This case concerns the ASCH domain-containing protein from Eubacteriales and a 78-residue minibinder designed against it.

Target sequence: MLHEMRLKPDPFEGIEAGKKKIEFRLWDEKRRLIKPGDKILFTNTDTGQNILTYVVDIHKADSFVQLKEVLVKKNLIEENDFEPSTMLKYYSSEEEKEYGVVGVEIALLSD

Starting binder sequence: SLEELRKRIVRAKEEVKKNKDYKGLAAVFLNYLEELMEAKTREEVDRIADELRDAIDFKEPPPSVAAAFKQILEEVLQ

Folding the sequences together gives this model.
Amino acid sequence: MLHEMRLKPDPFEGIEAGKKKIEFRLWDEKRRLIKPGDKILFTNTDTGQNILTYVVDIHKADSFVQLKEVLVKKNLIEENDFEPSTMLKYYSSEEEKEYGVVGVEIALLSD
Amino acid sequence: SLEELRKRIVRAKEEVKKNKDYKGLAAVFLNYLEELMEAKTREEVDRIADELRDAIDFKEPPPSVAAAFKQILEEVLQ
Repeated sequence: MLHEMRLKPDPFEGIEAGKKKIEFRLWDEKRRLIKPGDKILFTNTDTGQNILTYVVDIHKADSFVQLKEVLVKKNLIEENDFEPSTMLKYYSSEEEKEYGVVGVEIALLSD
Repeated sequence: SLEELRKRIVRAKEEVKKNKDYKGLAAVFLNYLEELMEAKTREEVDRIADELRDAIDFKEPPPSVAAAFKQILEEVLQ
């Protein structure tokens, strides 16, 4: 299944460089459709460029703090790779509790 | 003026609280209105407004819903 998602330039460029391997979102109705083996087409919000990825795995947790702890423990990210408080720019604490959270592990198809 | 801006923010908060269909977006919008209430300079107002526009788009609501919330913001910023 193909999913479409938008990214700001910095995280988009992180995927292009092979440095960003986890995309953080709420485990909302749209994200719950994403399964390992699916594809995600990311669109750069500034340039309109696209990049095609595939889903390696889905990592769920009750909060972004918990998710970070799990991913660091699995050696999928380092402590400084993600600051959970940055998600408050996009999501309320109430939404985080209602939906839970997800780290979508992605890889470039050319890899 | 900042005083007139704050009066418009109070009215906008009341309107946004009535939205029961998009509670998550409404909650985020209200958080940004609180930040605007504390803004002390025009530069801070503009930065917070830009961040709110980005947050609305990031949540990917239906286009009509995005337009409605953005219109509320533009009326505040007049």

Every structure and every binding outcome described here is computed by a model; none has been measured, and whether any of these designs really binds is unknown.

It is the trio of valine 28 to alanine, glutamate 51 to methionine and lysine 59 to isoleucine that is being evaluated, and the resulting binder is predicted to be looser than the parent, which is kept. In the parent, the binder's Val28, on its second helix, packs against the target's Tyr91. Lys59, on the third helix, hydrogen-bonds to the backbone of the target's Tyr90 and forms a salt bridge with its Glu95, while Glu51 only grazes the target's Lys89. The model places none of the replacements with confidence. One likely factor is that isoleucine has no charge to offer Glu95, though the three edits cannot be separated.

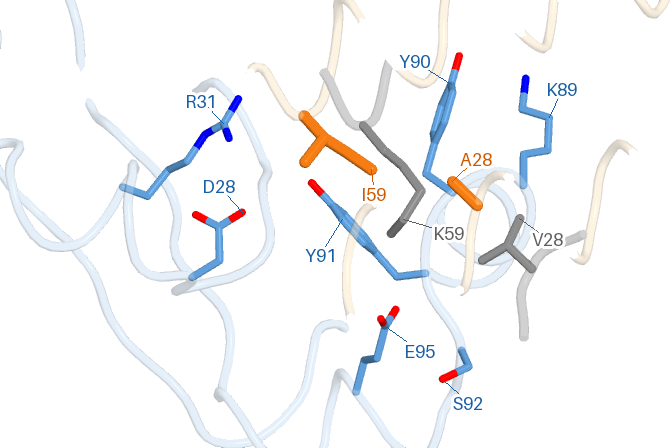
Valine 28 to alanine and lysine 59 to isoleucine, with the old side chains in gray, the new ones in orange, and target residues including Tyr90, Tyr91 and Glu95 in blue. In every panel, a dashed line is a polar contact in that particular model; the text goes by what most predictions agree on, which may be fewer bonds.

Owing to tyrosine 32 to arginine, lysine 59 to aspartate and glutamate 60 to glutamine, the complex is predicted to weaken, and the parent stands. The binder's Tyr32, on helix 2, packs on the target's Lys89 and hydrogen-bonds to its backbone. Glu60, in the loop after helix 3, lies near the target's Met5, Arg6, Lys30 and Arg31 with little real contact. No reliable position emerges for any of the new side chains. Aspartate at 59 would set a negative charge where Lys59 meets the target's Glu95, so repulsion probably contributes.

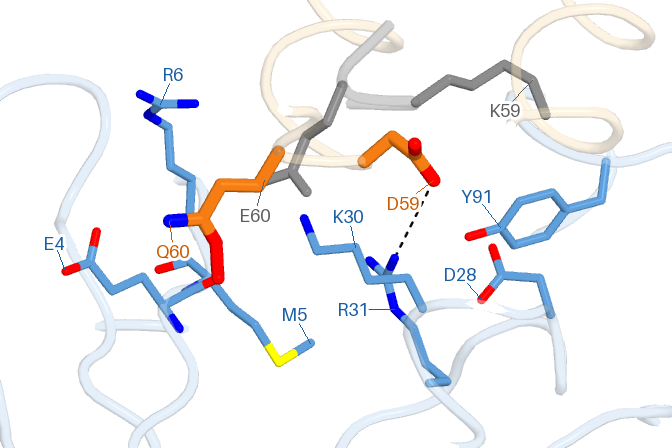
Lysine 59 to aspartate and glutamate 60 to glutamine, near the target's Arg6, Lys30, Arg31 and Tyr91.

Computationally, the binder carrying the single edit tyrosine 32 to tryptophan is expected to bind unfavorably compared with the parent, which is retained. Here nothing else changes, so the predicted loss belongs to this edit in this particular parent. Tyr32 brings both packing on the target's Lys89 and a hydrogen bond to that residue's backbone. Tryptophan is also aromatic, but larger, and the model cannot settle on where it sits. The contacts therefore do not explain the result.

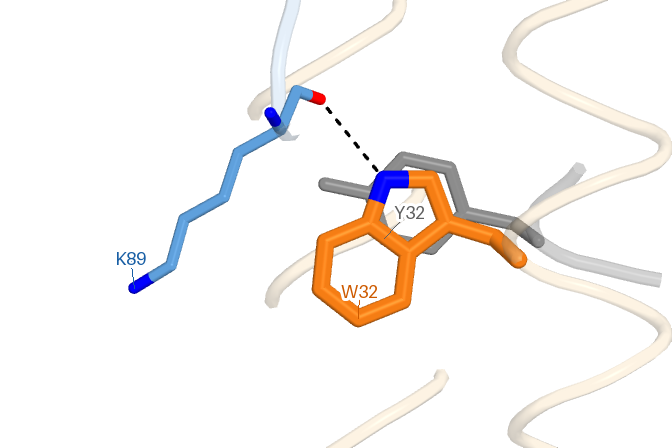
Tyrosine 32 to tryptophan, beside the target's Lys89.

Re: valine 28 to methionine, tyrosine 32 to glutamine and glutamate 60 to tyrosine on this binder — it is predicted to bind the target more loosely, and the parent remains in place. The edits touch three points at once: the packing of Val28 on the target's Tyr91, the twofold contact of Tyr32 with Lys89, and the loop position near Arg6 and Lys30. Glutamine is polar but has no ring, so it may not replace what Tyr32 does. With the new side chains left unresolved, that remains a guess, and no single edit can be blamed.

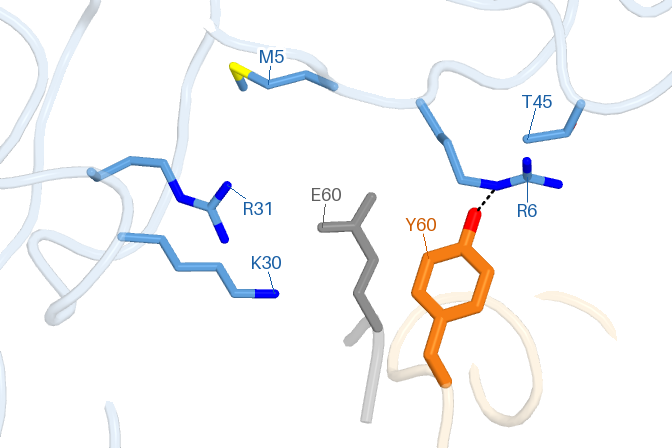
Glutamate 60 to tyrosine, near the target's Met5, Arg6, Lys30, Arg31 and Thr45.

It is aspartate 54 to tyrosine, alone, that is being evaluated, and the resulting binder is predicted to be far tighter than the parent; it becomes the new parent. On helix 3, Asp54 makes a salt bridge with the target's Lys8. Tyr54 gives that up, but packs on Lys8, Thr45 and Tyr90 and hydrogen-bonds to the backbone of Lys8. Nearby, the binder's Ala55 and Lys59 now pack on Tyr90, and Glu60 forms a salt bridge with the target's Arg31. The likely reason is that a large aromatic side chain with a polar hydroxyl covers more of this surface than a small acid can.

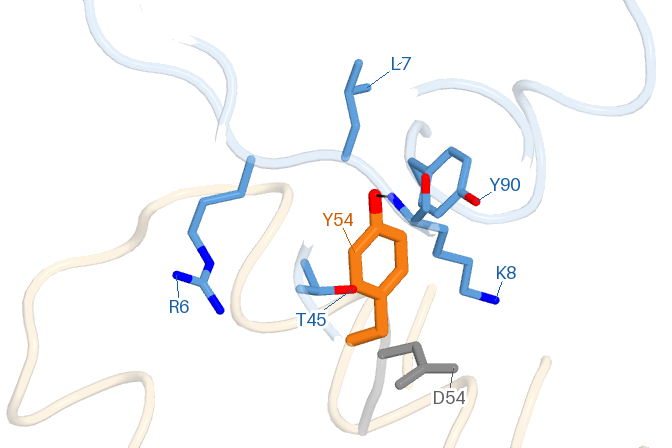
Aspartate 54 to tyrosine, among the target's Leu7, Lys8, Thr45 and Tyr90.

Owing to tyrosine 32 to phenylalanine, glutamate 51 to lysine and tyrosine 54 to leucine, the complex is predicted to weaken greatly, so the edits are dropped. Phenylalanine lacks the hydroxyl, and so cannot make the side-chain hydrogen bond that Tyr32 makes to the backbone of the target's Lys89. Leucine likewise cannot reproduce the hydrogen bond of Tyr54 to Lys8, nor its aromatic packing. Losing these polar contacts plausibly matters, although the model offers no dependable view of the new side chains and the shares of the three edits are unknown.

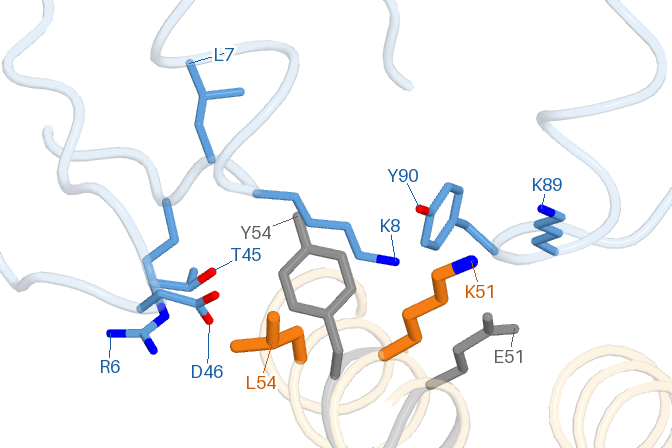
Glutamate 51 to lysine and tyrosine 54 to leucine, near the target's Lys8, Thr45, Lys89 and Tyr90.

Computationally, the binder carrying isoleucine 9 to valine, arginine 53 to glutamate and tyrosine 54 to aspartate is predicted to bind far less favorably than the parent, which is kept. Ile9, on helix 1, and Arg53, on helix 3, have no steady contact with the target. Tyr54 does, and the edit returns it to the aspartate of the starting binder. The result agrees with the earlier gain from tyrosine at this position, and loss of the ring's packing is a reasonable explanation, but the other two edits may also contribute.

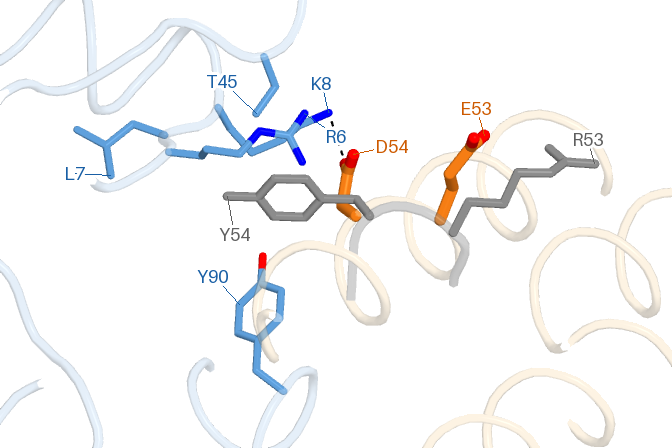
Arginine 53 to glutamate and tyrosine 54 to aspartate, near the target's Arg6, Lys8, Thr45 and Tyr90.

Re: alanine 55 to isoleucine, phenylalanine 58 to tryptophan and lysine 59 to arginine on this binder — it is predicted to bind the target more loosely, and the parent is unchanged. Ile55 still packs on the target's Tyr90. Trp58 keeps the packing of Phe58 on Arg25, Tyr90 and Tyr91 and adds a hydrogen bond to the backbone of Arg6. Arg59 keeps the salt bridge with Glu95 and the hydrogen bond to Tyr90, but not the packing there. Tyr54 also stops packing on Tyr90. The added bulk at 55 and 58 may disturb this shared aromatic contact.

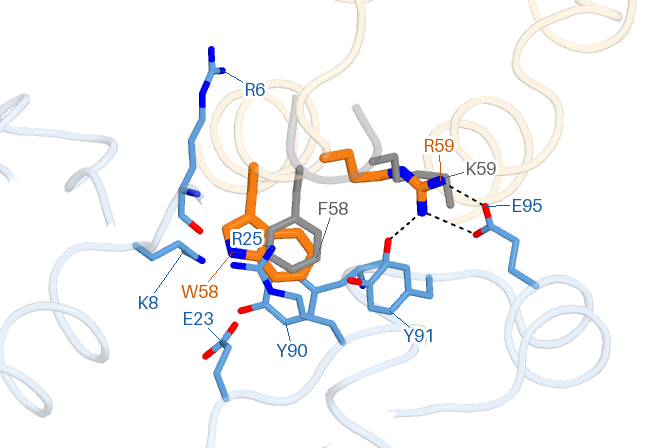
Phenylalanine 58 to tryptophan and lysine 59 to arginine, near the target's Arg6, Arg25, Tyr90, Tyr91 and Glu95.

It is the set of lysine 17 to arginine, lysine 59 to arginine and alanine 66 to glutamate that is being evaluated, and the resulting binder is predicted to be far tighter than the parent, which it replaces. Position 17, on helix 1, touches nothing on the target before or after. Arg59 keeps its polar contacts with Tyr90 and Glu95 and now packs on Tyr91. On helix 4, Glu66 gains a salt bridge with the target's Arg6, a sensible pairing of opposite charges. Tyr54 reaches Leu7, and the backbones of Asp57 and Phe58 hydrogen-bond to Arg6 and Arg25. Credit cannot be divided among the edits.

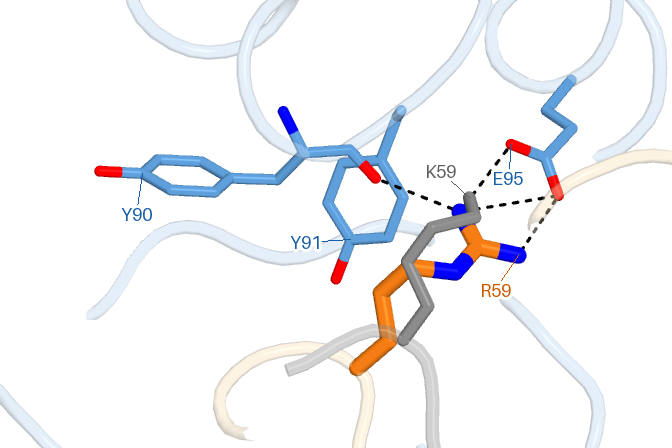
Lysine 59 to arginine, beside the target's Tyr90, Tyr91 and Glu95.

Owing to tyrosine 32 to aspartate, aspartate 57 to glutamate and glutamate 60 to aspartate, the complex is predicted to weaken greatly, and the parent is kept. Asp32 loses touch with the target's Lys89. Glu57 keeps its packing and backbone hydrogen bond at Arg6 but not the salt bridge. Asp60 still pairs with Lys30 and Arg31 and gains Arg6, yet gives up Arg25 and the packing on Met5. The lost hydrogen bond from position 32 is one probable cause, since aspartate is too short to stand in for tyrosine there.

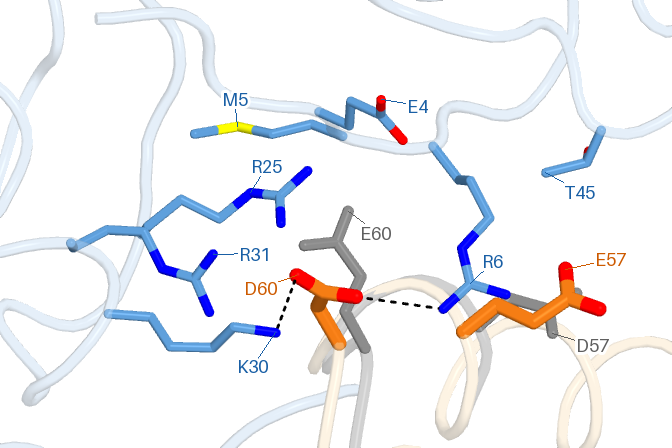
Aspartate 57 to glutamate and glutamate 60 to aspartate, near the target's Met5, Arg6, Arg25, Lys30 and Arg31.

Computationally, the binder carrying alanine 55 to aspartate, phenylalanine 58 to tryptophan and arginine 59 to lysine is predicted to bind far less favorably than the parent, which stays. Phe58 packs on the target's Arg25, Met87, Tyr90 and Tyr91, and Arg59 holds Tyr90, Tyr91 and Glu95. Ala55 makes only slight contact. Lysine preserves the positive charge at 59, so charge alone does not account for the drop. Putting a charged aspartate close to the aromatic Tyr90 may be unfavorable, but the new arrangement is too uncertain to say.

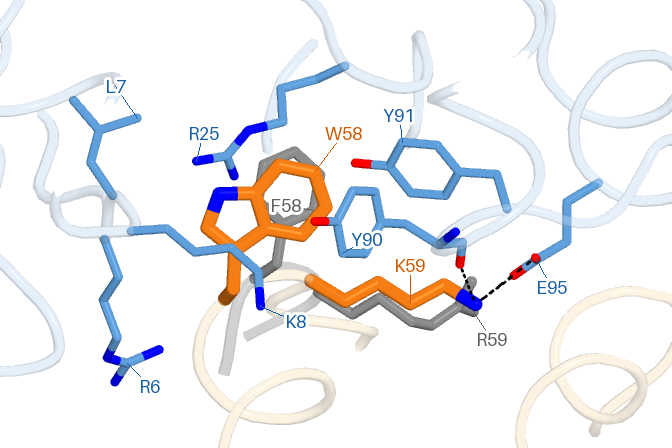
Phenylalanine 58 to tryptophan and arginine 59 to lysine, near the target's Arg25, Tyr90, Tyr91 and Glu95.

Re: glycine 24 to aspartate, tyrosine 54 to valine and glutamate 66 to serine on this binder — it is predicted to bind the target far more loosely, and the parent holds. Asp24, on helix 2, packs on the target's Glu95 and lies close to Glu98, so like charges face each other. Val54 keeps only the contact with Lys8, losing Leu7, Thr45 and Tyr90. Ser66 has no charge with which to pair Arg6. Backbone hydrogen bonds from Asp57 and Phe58 vanish too. Any of these losses could contribute.

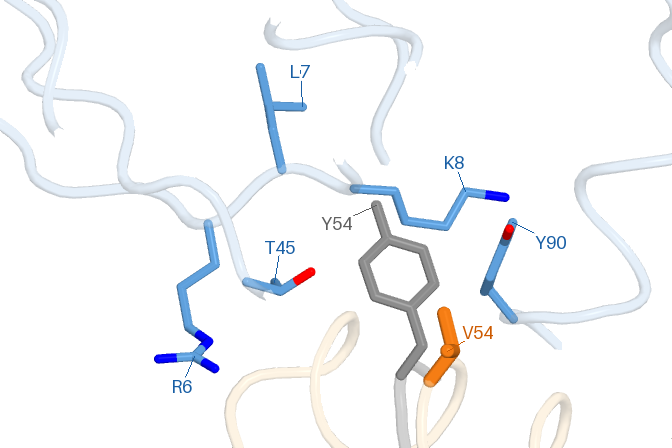
Tyrosine 54 to valine, near the target's Leu7, Lys8, Thr45 and Tyr90.

It is the combination of valine 28 to leucine, phenylalanine 58 to methionine and glutamate 60 to isoleucine that is being evaluated, and the resulting binder is predicted to be far looser than the parent, which is retained. Val28 packs on the target's Tyr90 and Tyr91, alongside the broader contact of Phe58. Glu60 pairs with Arg25, Lys30 and Arg31. Methionine is not aromatic, and isoleucine is a nonpolar side chain among positive charges; both may count against the design, though no firm placement supports either idea.

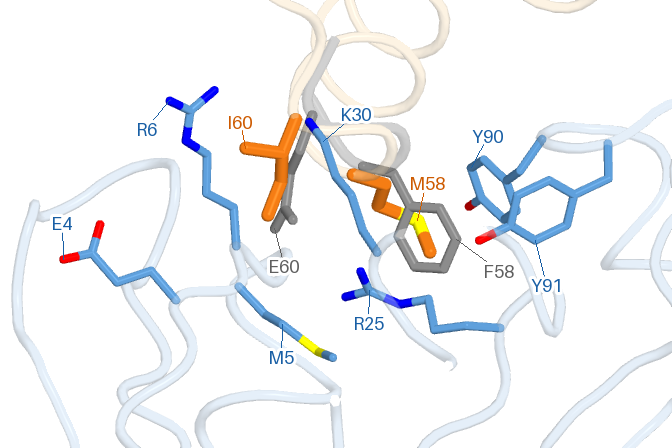
Phenylalanine 58 to methionine and glutamate 60 to isoleucine, near the target's Arg6, Arg25, Lys30, Tyr90 and Tyr91.

Owing to tyrosine 32 to alanine, tyrosine 54 to serine and glutamate 60 to phenylalanine, the complex is predicted to weaken greatly, and the parent survives. Ala32 no longer reaches the target's Lys89, and Ser54 merely brushes Lys8 and Tyr90. Phe60 swaps its salt bridges for packing on Glu4 and Arg6. Ala55 regains packing on Tyr90, but Val28 loses its own there. The simplest inference is that two small side chains cannot fill the roles of two tyrosines.

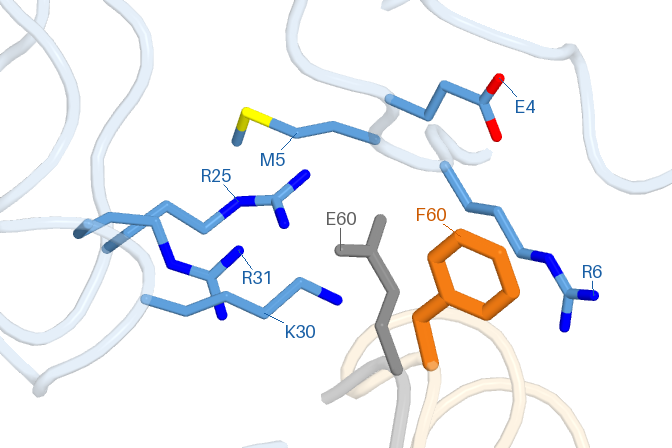
Glutamate 60 to phenylalanine, near the target's Glu4, Arg6, Arg25, Lys30 and Arg31.

Computationally, the binder carrying glycine 24 to histidine, phenylalanine 58 to tryptophan and glutamate 60 to phenylalanine is predicted to bind far less favorably than the parent, which is kept. His24 actually gains hydrogen bonds to the target's Ser92 and Glu98 and packs on Glu95, while Trp58 retains every contact of Phe58. Phe60 packs on Glu4 and Arg6 but loses all its salt bridges. A large nonpolar ring probably suits this charged patch poorly, but the edits are not isolated.

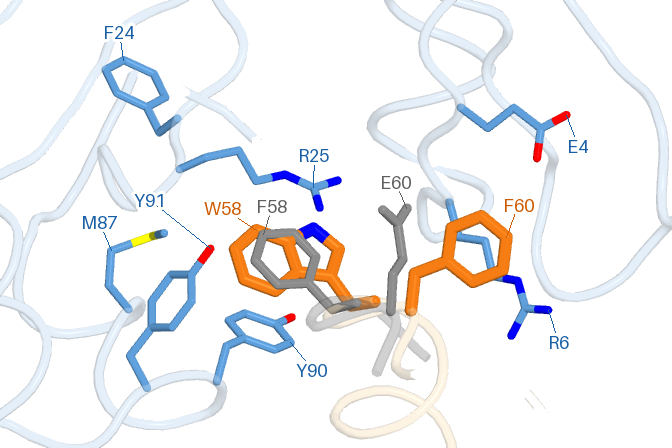
Phenylalanine 58 to tryptophan and glutamate 60 to phenylalanine, near the target's Glu4, Arg6, Arg25, Met87 and Tyr90.

Re: tyrosine 32 to tryptophan, aspartate 57 to leucine and lysine 70 to phenylalanine on this binder — it is predicted to bind the target more tightly, and it becomes the parent. Trp32 keeps the hydrogen bond to the backbone of the target's Lys89 and adds packing on that residue. Leu57 loses the salt bridge with Arg6, but still packs there and extends to Thr45. Glu51 now forms a salt bridge with Lys89. Phe70, on helix 4, makes no target contact. Wider packing may outweigh the lost charge pair, although the gain belongs to the set.

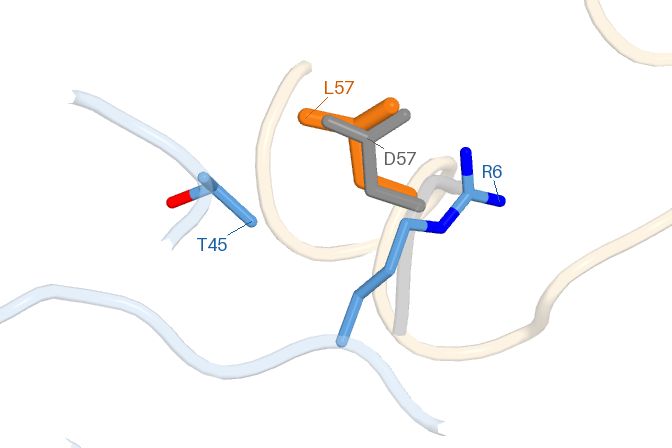
Aspartate 57 to leucine, beside the target's Arg6 and Thr45.

It is the group of glutamate 4 to arginine, glutamate 38 to lysine and glutamate 60 to serine that is being evaluated, and the resulting binder is predicted to be tighter than the parent, whose place it takes. The binder's positions 4 and 38, on helices 1 and 2, touch nothing on the target in either version. Ser60 gives up the salt bridges with Arg25, Lys30 and Arg31, keeping a backbone hydrogen bond to Lys30, and the backbone of Arg59 makes another. These contacts do not fully explain the improvement.

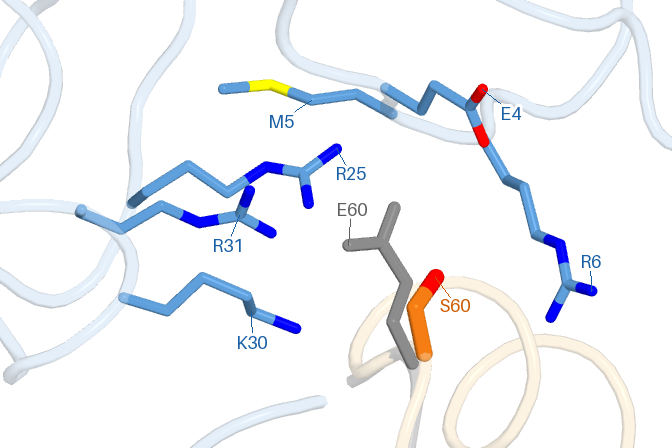
Glutamate 60 to serine, near the target's Arg6, Arg25, Lys30 and Arg31.

This last binder is the overall best, predicted to bind far more tightly than the starting one.

Final binder sequence: SLERLRKRIVRAKEEVRKNKDYKGLAAVFLNWLEELMKAKTREEVDRIADELRYAILFRSPPPSVEAAFFQILEEVLQ

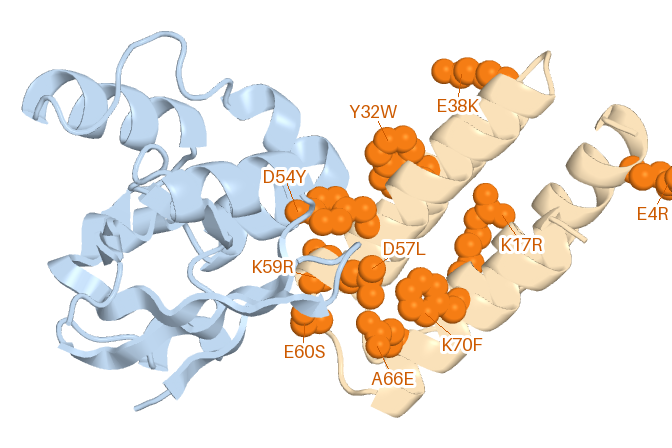
The whole final complex, with the target in pale blue, the binder in pale orange, and side chains that differ from the starting binder as orange spheres.

What the predictions favor is a binder whose third helix carries most of the interface. The clearest lesson is at position 54: tyrosine, tested alone, is much better than aspartate, and every later replacement appears in a losing set. This spot wants an aromatic ring with a polar group, set against the target's Leu7, Lys8, Thr45 and Tyr90. Position 58 favors keeping phenylalanine against Arg25, Met87, Tyr90 and Tyr91, though its replacements were never tested alone. Position 59 favors a positive charge for Glu95; arginine features in both a losing and a winning set, so its neighbors matter.

On helix 2, a modest nonpolar valine at 28 suits the two target tyrosines. Position 32 wants an aromatic residue that can hydrogen-bond to Lys89, but tryptophan does worse alone in the starting binder and better within a later set, so context decides. Leucine at 57 and glutamate at 66, facing Arg6, are supported only as parts of winning sets. At 60, small, polar serine is favored within its set, while bulky nonpolar residues are best avoided. So are negative charges near Glu95, and small side chains where position 54 needs a broad one.